The target was a bacterial DUF4440 domain-containing protein.

Target sequence: MKELENYILSVNTCDEALIREVWSAQDICSMIFPKGEIEGLQAIIDSFYHGAMAQYEKRKLQQDAVKIQEFGDITIVRFYWTLYAIMRDSGEHIINKGRETQVYRSFPTGKKLIHVHYSRLP

Starting antibody Fv, with VH and VL each numbered sequentially: VH: QVQLVQSGAEVKKPGASVKVSCKASGYTIADYSMNWMRQAPGQGLEWMGWIWQLLDEIKYADKFQGRVTFTLDTSISTAYMELSRLRSDDTAVYYCARGELNDNDLEYWGQGTLVTVSS VL: DVVMTQSPLSLPVTLGQPASISCRSSQSALNPNGENLLHWYLQKPGQSPQLLIYKGSNRASGVPDRFSGSGSGTDFTLKISRVEAEDVGVYYCMQYLKGTITFGQGTKLEIK

This is the structural model for those sequences.
């Protein structure tokens, strides 16, 4: 799914233009992740991309076992992920694994991300 | 299960190069950093650097900068360490090693490769 | 540059007696999360090194509870409560700092 690939690239690069292409501009977007819950795209950019993801100097997010369900203009995507990273301050090598649910809405311009919920695997 | 199997012992003359291989099984070699160490006879462990191909990152220890090169061949799951302009004090057992969860703990080690440099 | 100093360099012990090895670093091993990026290894005769203790005090899988690590920052200690014959070898501390690894000089443990 092209939209999921673009989301992954937005996490890897933290490129703001790509982030705004991935997420819906017309909906109240939201994200639930281990450190909290965020509502609104600008808050997601500030807290998730420039906060949580910025703690890494290098990042590579990979998906696995992707499942896609379509319900009219809503698409639900579920997958396992692995984050490979190097911590900015300590230089520590990080390999984190988790599961994720994403919700997309269809627009004439394509599917846009409206909600992400992810958790860490033990 | 994770295993690291290294190439056999080598004898080299001063000024030559040596290329030691480390074949990985039980995981995807590019996904974890691979560290290289050496140990001269009767002496301690010395870190040479690491390569993490997934992130396209390499770190060489300062002492070896300019003489050592790390590469991977993912098609055969093998890491390589090449050391050039060999001297007699490069005689050592060379090890590859990988961490478990965060790659900083070096839980998995190869069996070692003796490189002897003599005239 | 990190300088790691182990003491003693040679450690003869009697079977069943305790042993203690010190590791001192010129720079703190603490990361921003308060974890010590300092590890201990045993290299038995003719073998590759094996991880004993990670992050200062955590025993690696399969390591007997007679091994314990303590300390923080720049000063660390490995203790063996009762030395067994299988504990013979060379013990190394190792510090990870900003992408680089430094080993101590090693402590050779021998049975008297």
């Amino acid at each position: 799914m092209k939209e999921l690939e673009n989301y992954i690239l937005s996490v890897n690069t933290c490129d703001e233009a790509l982030i705004r292409e991935v997420w819906s501009a017309q909906d109240i977007c939201s994200m639930i992740f281990p450190k909290g819950e965020i509502e609104g795209l600008q808050a997601i950019i500030d807290s998730f991309y420039h906060g949580a993801m910025a703690q890494y100097e290098k990042r590579k997010l990979q998906q696995d076992a992707v499942k896609i369900q379509e319900f009219g203009d809503i698409t639900i995507v579920r997958f396992y992920w692995t984050l490979y990273a190097i911590m900015r301050d300590s230089g520590e090598h990080i390999i984190n694994k988790g599961r994720e649910t994403q919700v997309y809405r269809s627009f004439p311009t394509g599917k846009k991300l409206i909600h992400v919920h992810y958790s860490r695997l033990p | 299960q994770v295993q690291l199997v290294q190439s056999g012992a080598e004898v080299k003359k001063p000024g030559a190069s040596v290329k030691v291989s480390c074949k990985a099984s039980g995981y995807t070699i590019a996904d974890y950093s691979m560290n290289w160490m050496r140990q001269a006879p009767g002496q301690g462990l010395e870190w040479m650097g690491w390569i993490w191909q997934l992130l396209d990152e390499i770190k060489y220890a300062d002492k070896f900068q300019g003489r050592v090169t790390f590469t991977l061949d993912t098609s055969i799951s093998t890491a390589y360490m090449e050391l050039s302009r060999l001297r007699s004090d490069d005689t050592a057992v060379y090890y590859c090693a990988r961490g478990e969860l965060n790659d900083n703990d070096l839980e998995y080690w190869g069996q070692g490769t003796l490189v002897t440099v003599s005239s | 540059d990190v300088v790691m100093t182990q003491s003693p360099l040679s450690l003869p012990v009697t079977l069943g007696q305790p042993a203690s090895i010190s590791c001192r670093s010129s720079q703190s091993a603490l990361n921003p999360n308060g974890e010590n990026l300092l590890h201990w290894y045993l290299q038995k005769p003719g073998q590759s090194p094996q991880l004993l203790i990670y992050k200062g005090s955590n025993r690696a899988s399969g390591v007997p509870d007679r091994f314990s690590g303590s300390g923080s920052g720049t000063d660390f200690t490995l203790k063996i409560s009762r030395v067994e014959a299988e504990d013979v070898g060379v013990y190394y501390c190792m510090q990870y700092l900003k992408g680089t690894i430094t080993f101590g000089q090693g402590t050779k443990l021998e049975i008297k």

All structures and effects on binding described here were computed, not measured.

The paired VH S33T and L54N substitutions sharply reduced predicted affinity for the target. In the starting design, VH S33 hydrogen-bonded to target H93, while VH L54 lay against target K60 and Y84. The variant could not be placed on the target with confidence. Threonine's extra methyl group may have crowded the histidine, or polar asparagine may have been a poor replacement for leucine beside an aromatic ring, but the effects could not be separated. The starting design remained the incumbent.

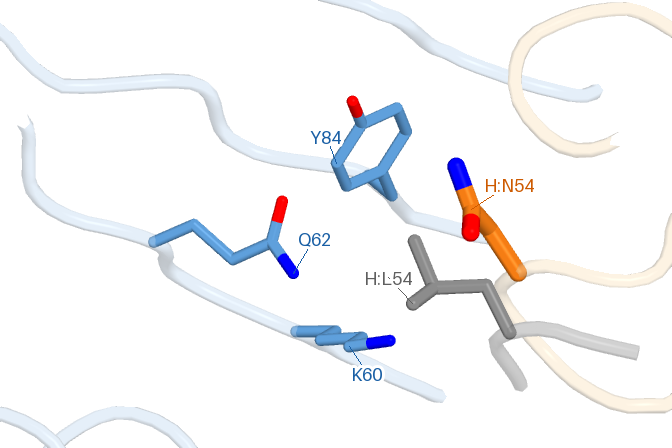
VH L54N beside target K60, Q62 and Y84, with the old side chain in gray, the new one in orange and target residues in blue. Each close-up shows one of several predicted models, with close polar atoms joined by dashes; the text goes by what most predictions agree on, which may be fewer bonds.

In the model, VH D31G appeared to leave the antibody much worse at binding. This CDR-H1 aspartate had rested against target Y84 and hydrogen-bonded to it, and with glycine no reliable binding pose emerged. Glycine removes the side chain and loosens the backbone, either of which could have been costly.

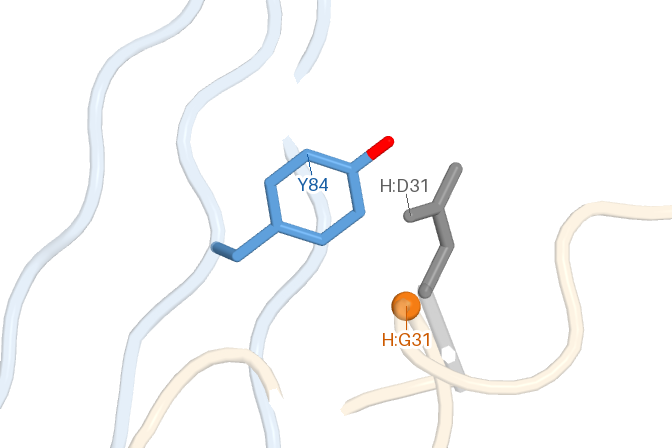
VH D31G near target Y84, with the variant laid onto the earlier design's pose.

VH S33A with VL Y96F yielded a variant expected to grip the target about as firmly as the incumbent. Alanine gave up the serine's hydrogen bond and only grazed target H93. Phenylalanine lost the tyrosine's hydrogen bond to the backbone of target G91, but sat against both G91 and E92. Either both changes mattered little or their effects cancelled, and the pair was not kept.

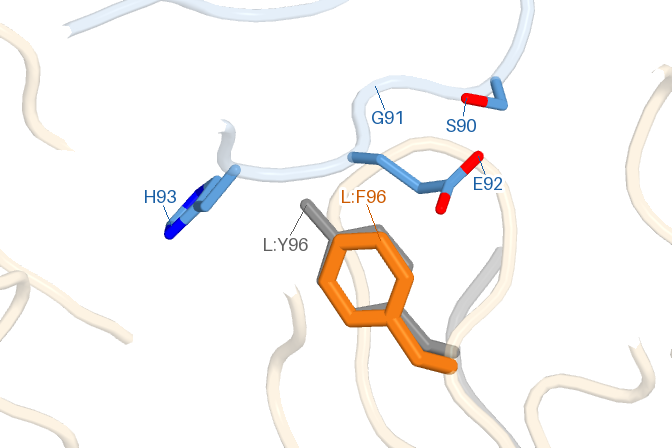
VL Y96F with target S90, G91, E92 and H93.

The VH E57R substitution greatly lowered predicted affinity. The CDR-H2 glutamate had formed a salt bridge with target K58 and also leaned on target I86. The arginine variant had no dependable pose. Reversing the charge would replace an attraction to the lysine with a repulsion, which was the likeliest explanation.

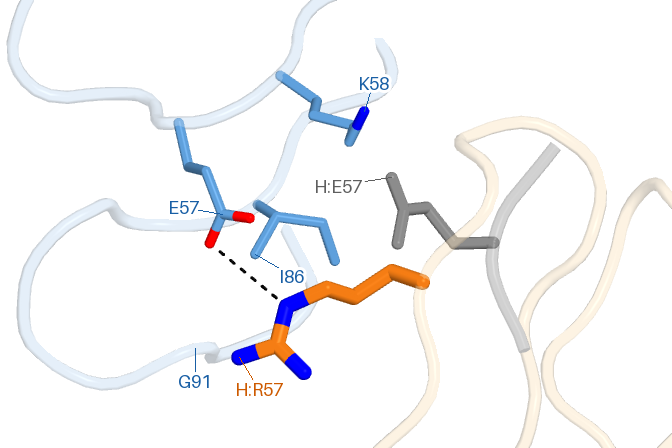
VH E57R with the target's own E57, K58, I86 and G91.

As modelled, VL G99T left the antibody far worse at binding. This CDR-L3 glycine had only brushed target S90 and G91, yet with threonine the complex could not be confidently predicted. Such light contacts did not explain the size of the loss. A branched side chain may have lacked room or disturbed the shape of the loop.

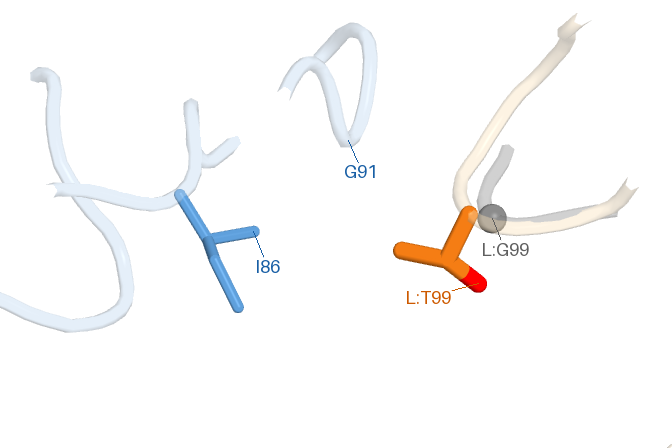
VL G99T near target I86 and G91.

VH N104H produced a variant predicted to hold the target much less firmly than the incumbent. The CDR-H3 asparagine had lain against target E92 and hydrogen-bonded to the backbone of target H93. No trustworthy pose was found with histidine. Although it can also form hydrogen bonds, its larger ring may not have fitted where the compact amide did.

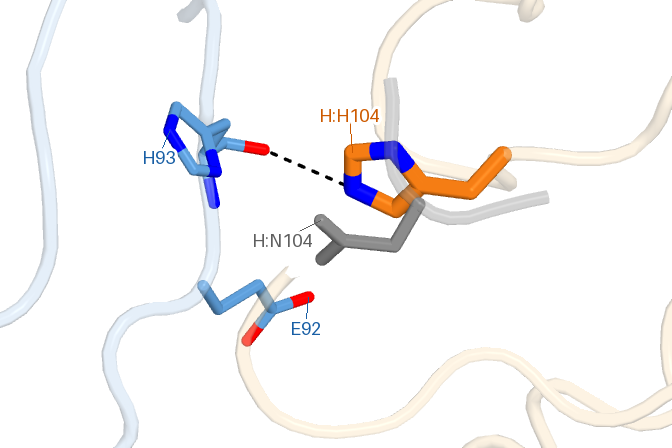
VH N104H with target E92 and H93.

The VL Y96F substitution on its own enhanced predicted affinity, and this variant became the incumbent. As before, removing the hydroxyl cost the hydrogen bond to the target's G91 backbone, while the ring settled against G91 and E92. The site seemed to value the fit of the ring more than that polar contact. In hindsight, VH S33A had probably cancelled this benefit in the earlier pair, suggesting that the serine's bond to target H93 was worth keeping.

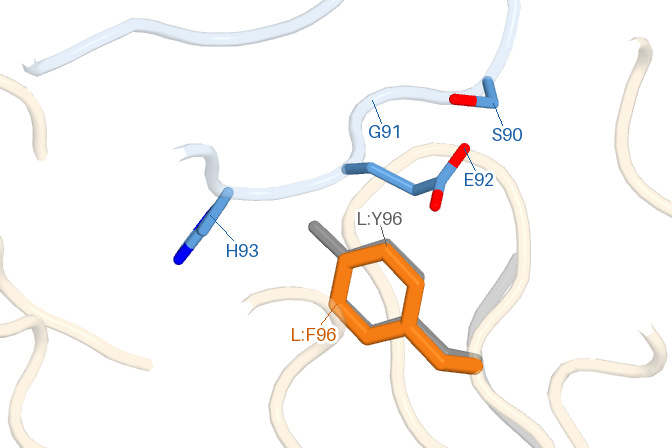
VL Y96F beside target S90, G91, E92 and H93.

In the model, VL E35D and L97H together appeared to make the antibody better at binding, and both were carried forward. VL E35 had held its negative charge near target E92, whereas the shorter aspartate made no lasting contact with the target. At VL position 97, leucine and histidine alike only skimmed target S90. Elsewhere, VH N104 lost its hydrogen bond to target H93. Relief of charge repulsion was a plausible source of the gain, though neither change was tested alone.

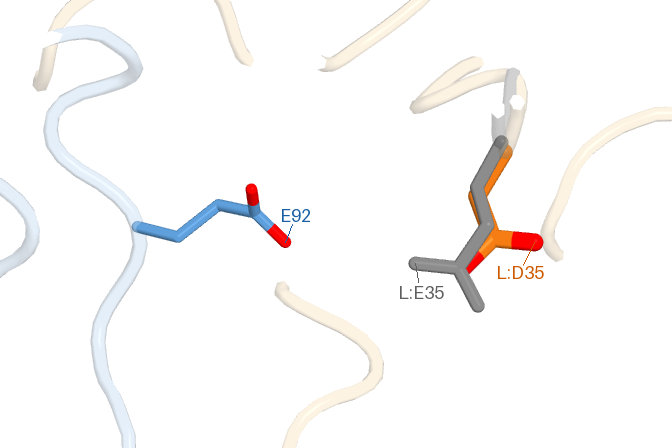
VL E35D near target E92.

VH D56R gave a variant expected to grip the target less firmly than the incumbent, and it was dropped. Neither residue at this CDR-H2 position touched the target consistently. VH N102 even gained contact with target I94, and VH N104 recovered its hydrogen bond to target H93, so the contacts did not explain the decline. One possibility was that added positive charge suited this loop poorly, since it faced target K58 and K60.

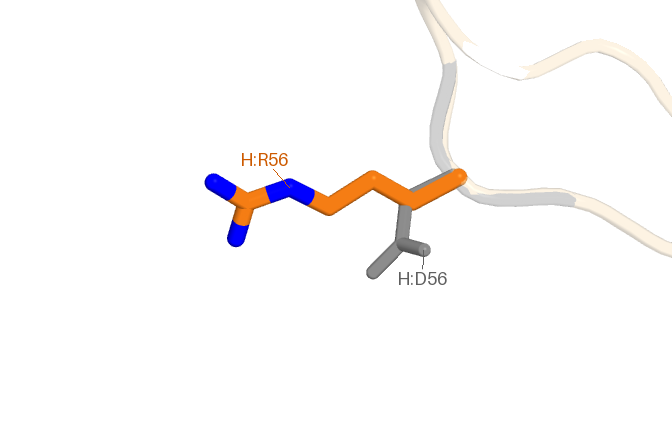
VH D56R, with no target residue close enough to be drawn.

The VH G99L substitution raised predicted affinity and joined the incumbent. The CDR-H3 glycine had made no stable contact, but leucine reached target H93. Nearby, VH L101 gained contacts with target Y84, H93 and I94. In exchange, VH Y32 and W52 lost touch with target I95, and VH N102 lost a hydrogen bond to target N96. The benefit therefore seemed to come from a wider rearrangement, in which CDR-H3 brought more nonpolar surface against the region around the histidine.

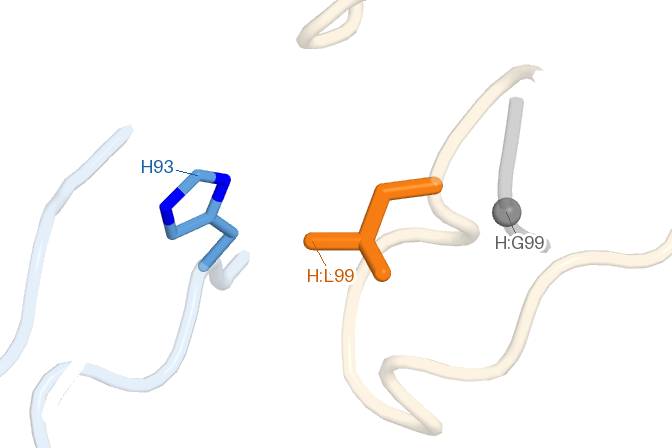
VH G99L beside target H93, with the old binder laid onto the new pose.

As modelled, VH W52Y with VL L37Y left the antibody about as good at binding as before, so neither was adopted. At VH position 52, the smaller ring still met target I86 and H93 but no longer covered Y84 and A85. The new VL tyrosine kept leucine's contact with target E92 and added a hydrogen bond to it. Around that glutamate, VL N33 replaced VL N31 as a hydrogen-bond partner and VH N104 lost contact, while VH L55 picked up target R59. Gains and losses may simply have balanced.

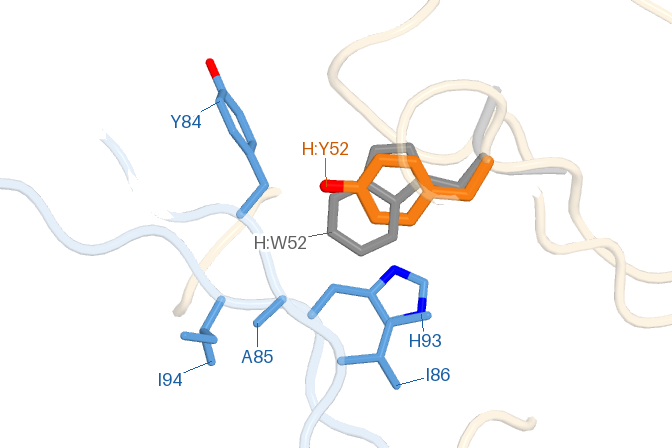
VH W52Y with target Y84, A85, I86, H93 and I94.

VL G99S yielded a variant predicted to hold the target about as firmly as the incumbent, and it was not kept. Unlike glycine, serine sat snugly against target G91 and hydrogen-bonded to its backbone. VH L55, VH N102 and VL F96 gained contacts with target R59, I95 and H93, respectively, while VH N104 lost its contact with target E92. New contacts did not guarantee a better design. Serine's tolerance hinted that threonine's branching had been the earlier problem, although the incumbent had changed in between.

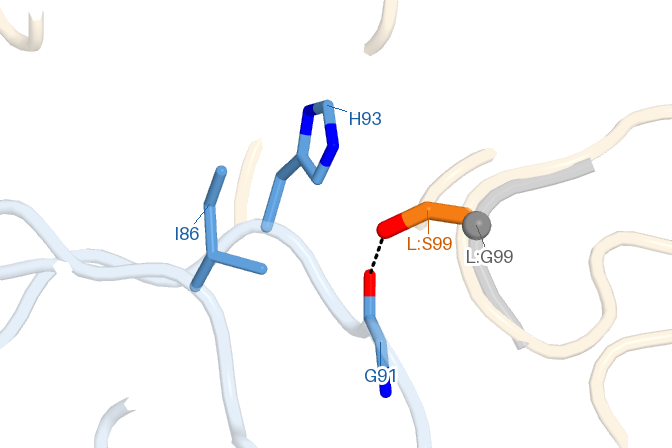
VL G99S with target I86, G91 and H93.

The VH D31N substitution was roughly neutral for predicted affinity, leaving the incumbent in place. By this stage, the aspartate rested on target Y84 without a hydrogen bond. Asparagine kept the contact and restored the bond, to no clear benefit. Taken with the glycine variant, this suggested that having a side chain of about this size mattered more than its charge or hydrogen bonding.

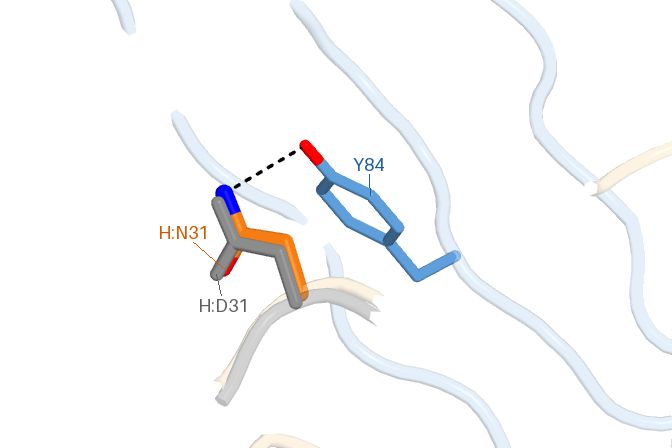
VH D31N beside target Y84.

In the model, VH N102L with VL G99Q appeared to leave the antibody far worse at binding. VH N102 had formed a backbone-to-backbone hydrogen bond with target H93, lain against I94 and hydrogen-bonded to the backbone of I95. Leucine kept only a glancing contact with I95. The glutamine, in place of glycine's light touch, hydrogen-bonded to target E57 and pressed against I86 and G91, and VL F96 gained contact with target H93. Detaching part of CDR-H3 from the target strand was a plausible cause, but glutamine's bulk could also have contributed. Both changes were discarded.

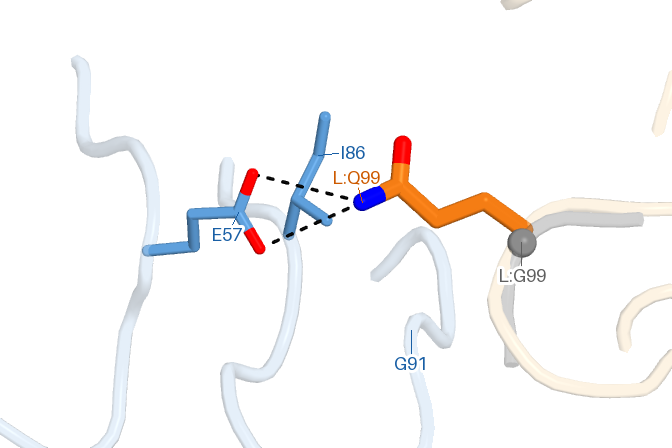
VL G99Q with target E57, I86 and G91.

The best design overall carried VH G99L and VL E35D, Y96F and L97H. It had a confidently modelled interface and was predicted to bind far better than the starting design.

Final sequence: VH: QVQLVQSGAEVKKPGASVKVSCKASGYTIADYSMNWMRQAPGQGLEWMGWIWQLLDEIKYADKFQGRVTFTLDTSISTAYMELSRLRSDDTAVYYCARLELNDNDLEYWGQGTLVTVSS VL: DVVMTQSPLSLPVTLGQPASISCRSSQSALNPNGDNLLHWYLQKPGQSPQLLIYKGSNRASGVPDRFSGSGSGTDFTLKISRVEAEDVGVYYCMQFHKGTITFGQGTKLEIK

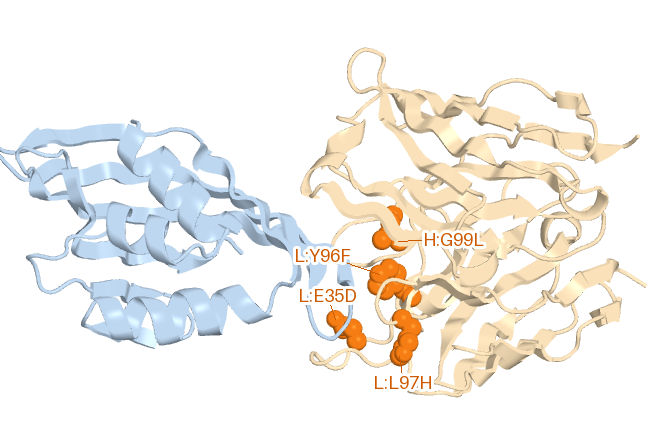
The whole final complex, with the target in pale blue, the binder in pale orange and side chains that differ from the start as orange spheres.

Overall, the predictions favored aromatic and aliphatic side chains over the target strands bearing Y84 to I86 and H93 to I95. VH W50, W52, L54, L55, L99 and L101 supplied that cover, while VL F96 was preferred to tyrosine against target G91 and E92. Compact polar residues appeared to anchor it: VH S33 at target H93, VH N102 and N104 along the strand's backbone, and VL N31 at target E92. The backbone of VL K98 paired with target S90, and acidic VH E57 met target K58.

The predictions also favored aspartate or asparagine over glycine at VH position 31, and glycine or serine over threonine at VL position 99. They argued against arginine at VH positions 56 and 57 and histidine at VH position 104. More tentatively, they discouraged a hydrophobic replacement for VH N102 or an acidic side chain reaching toward target E92.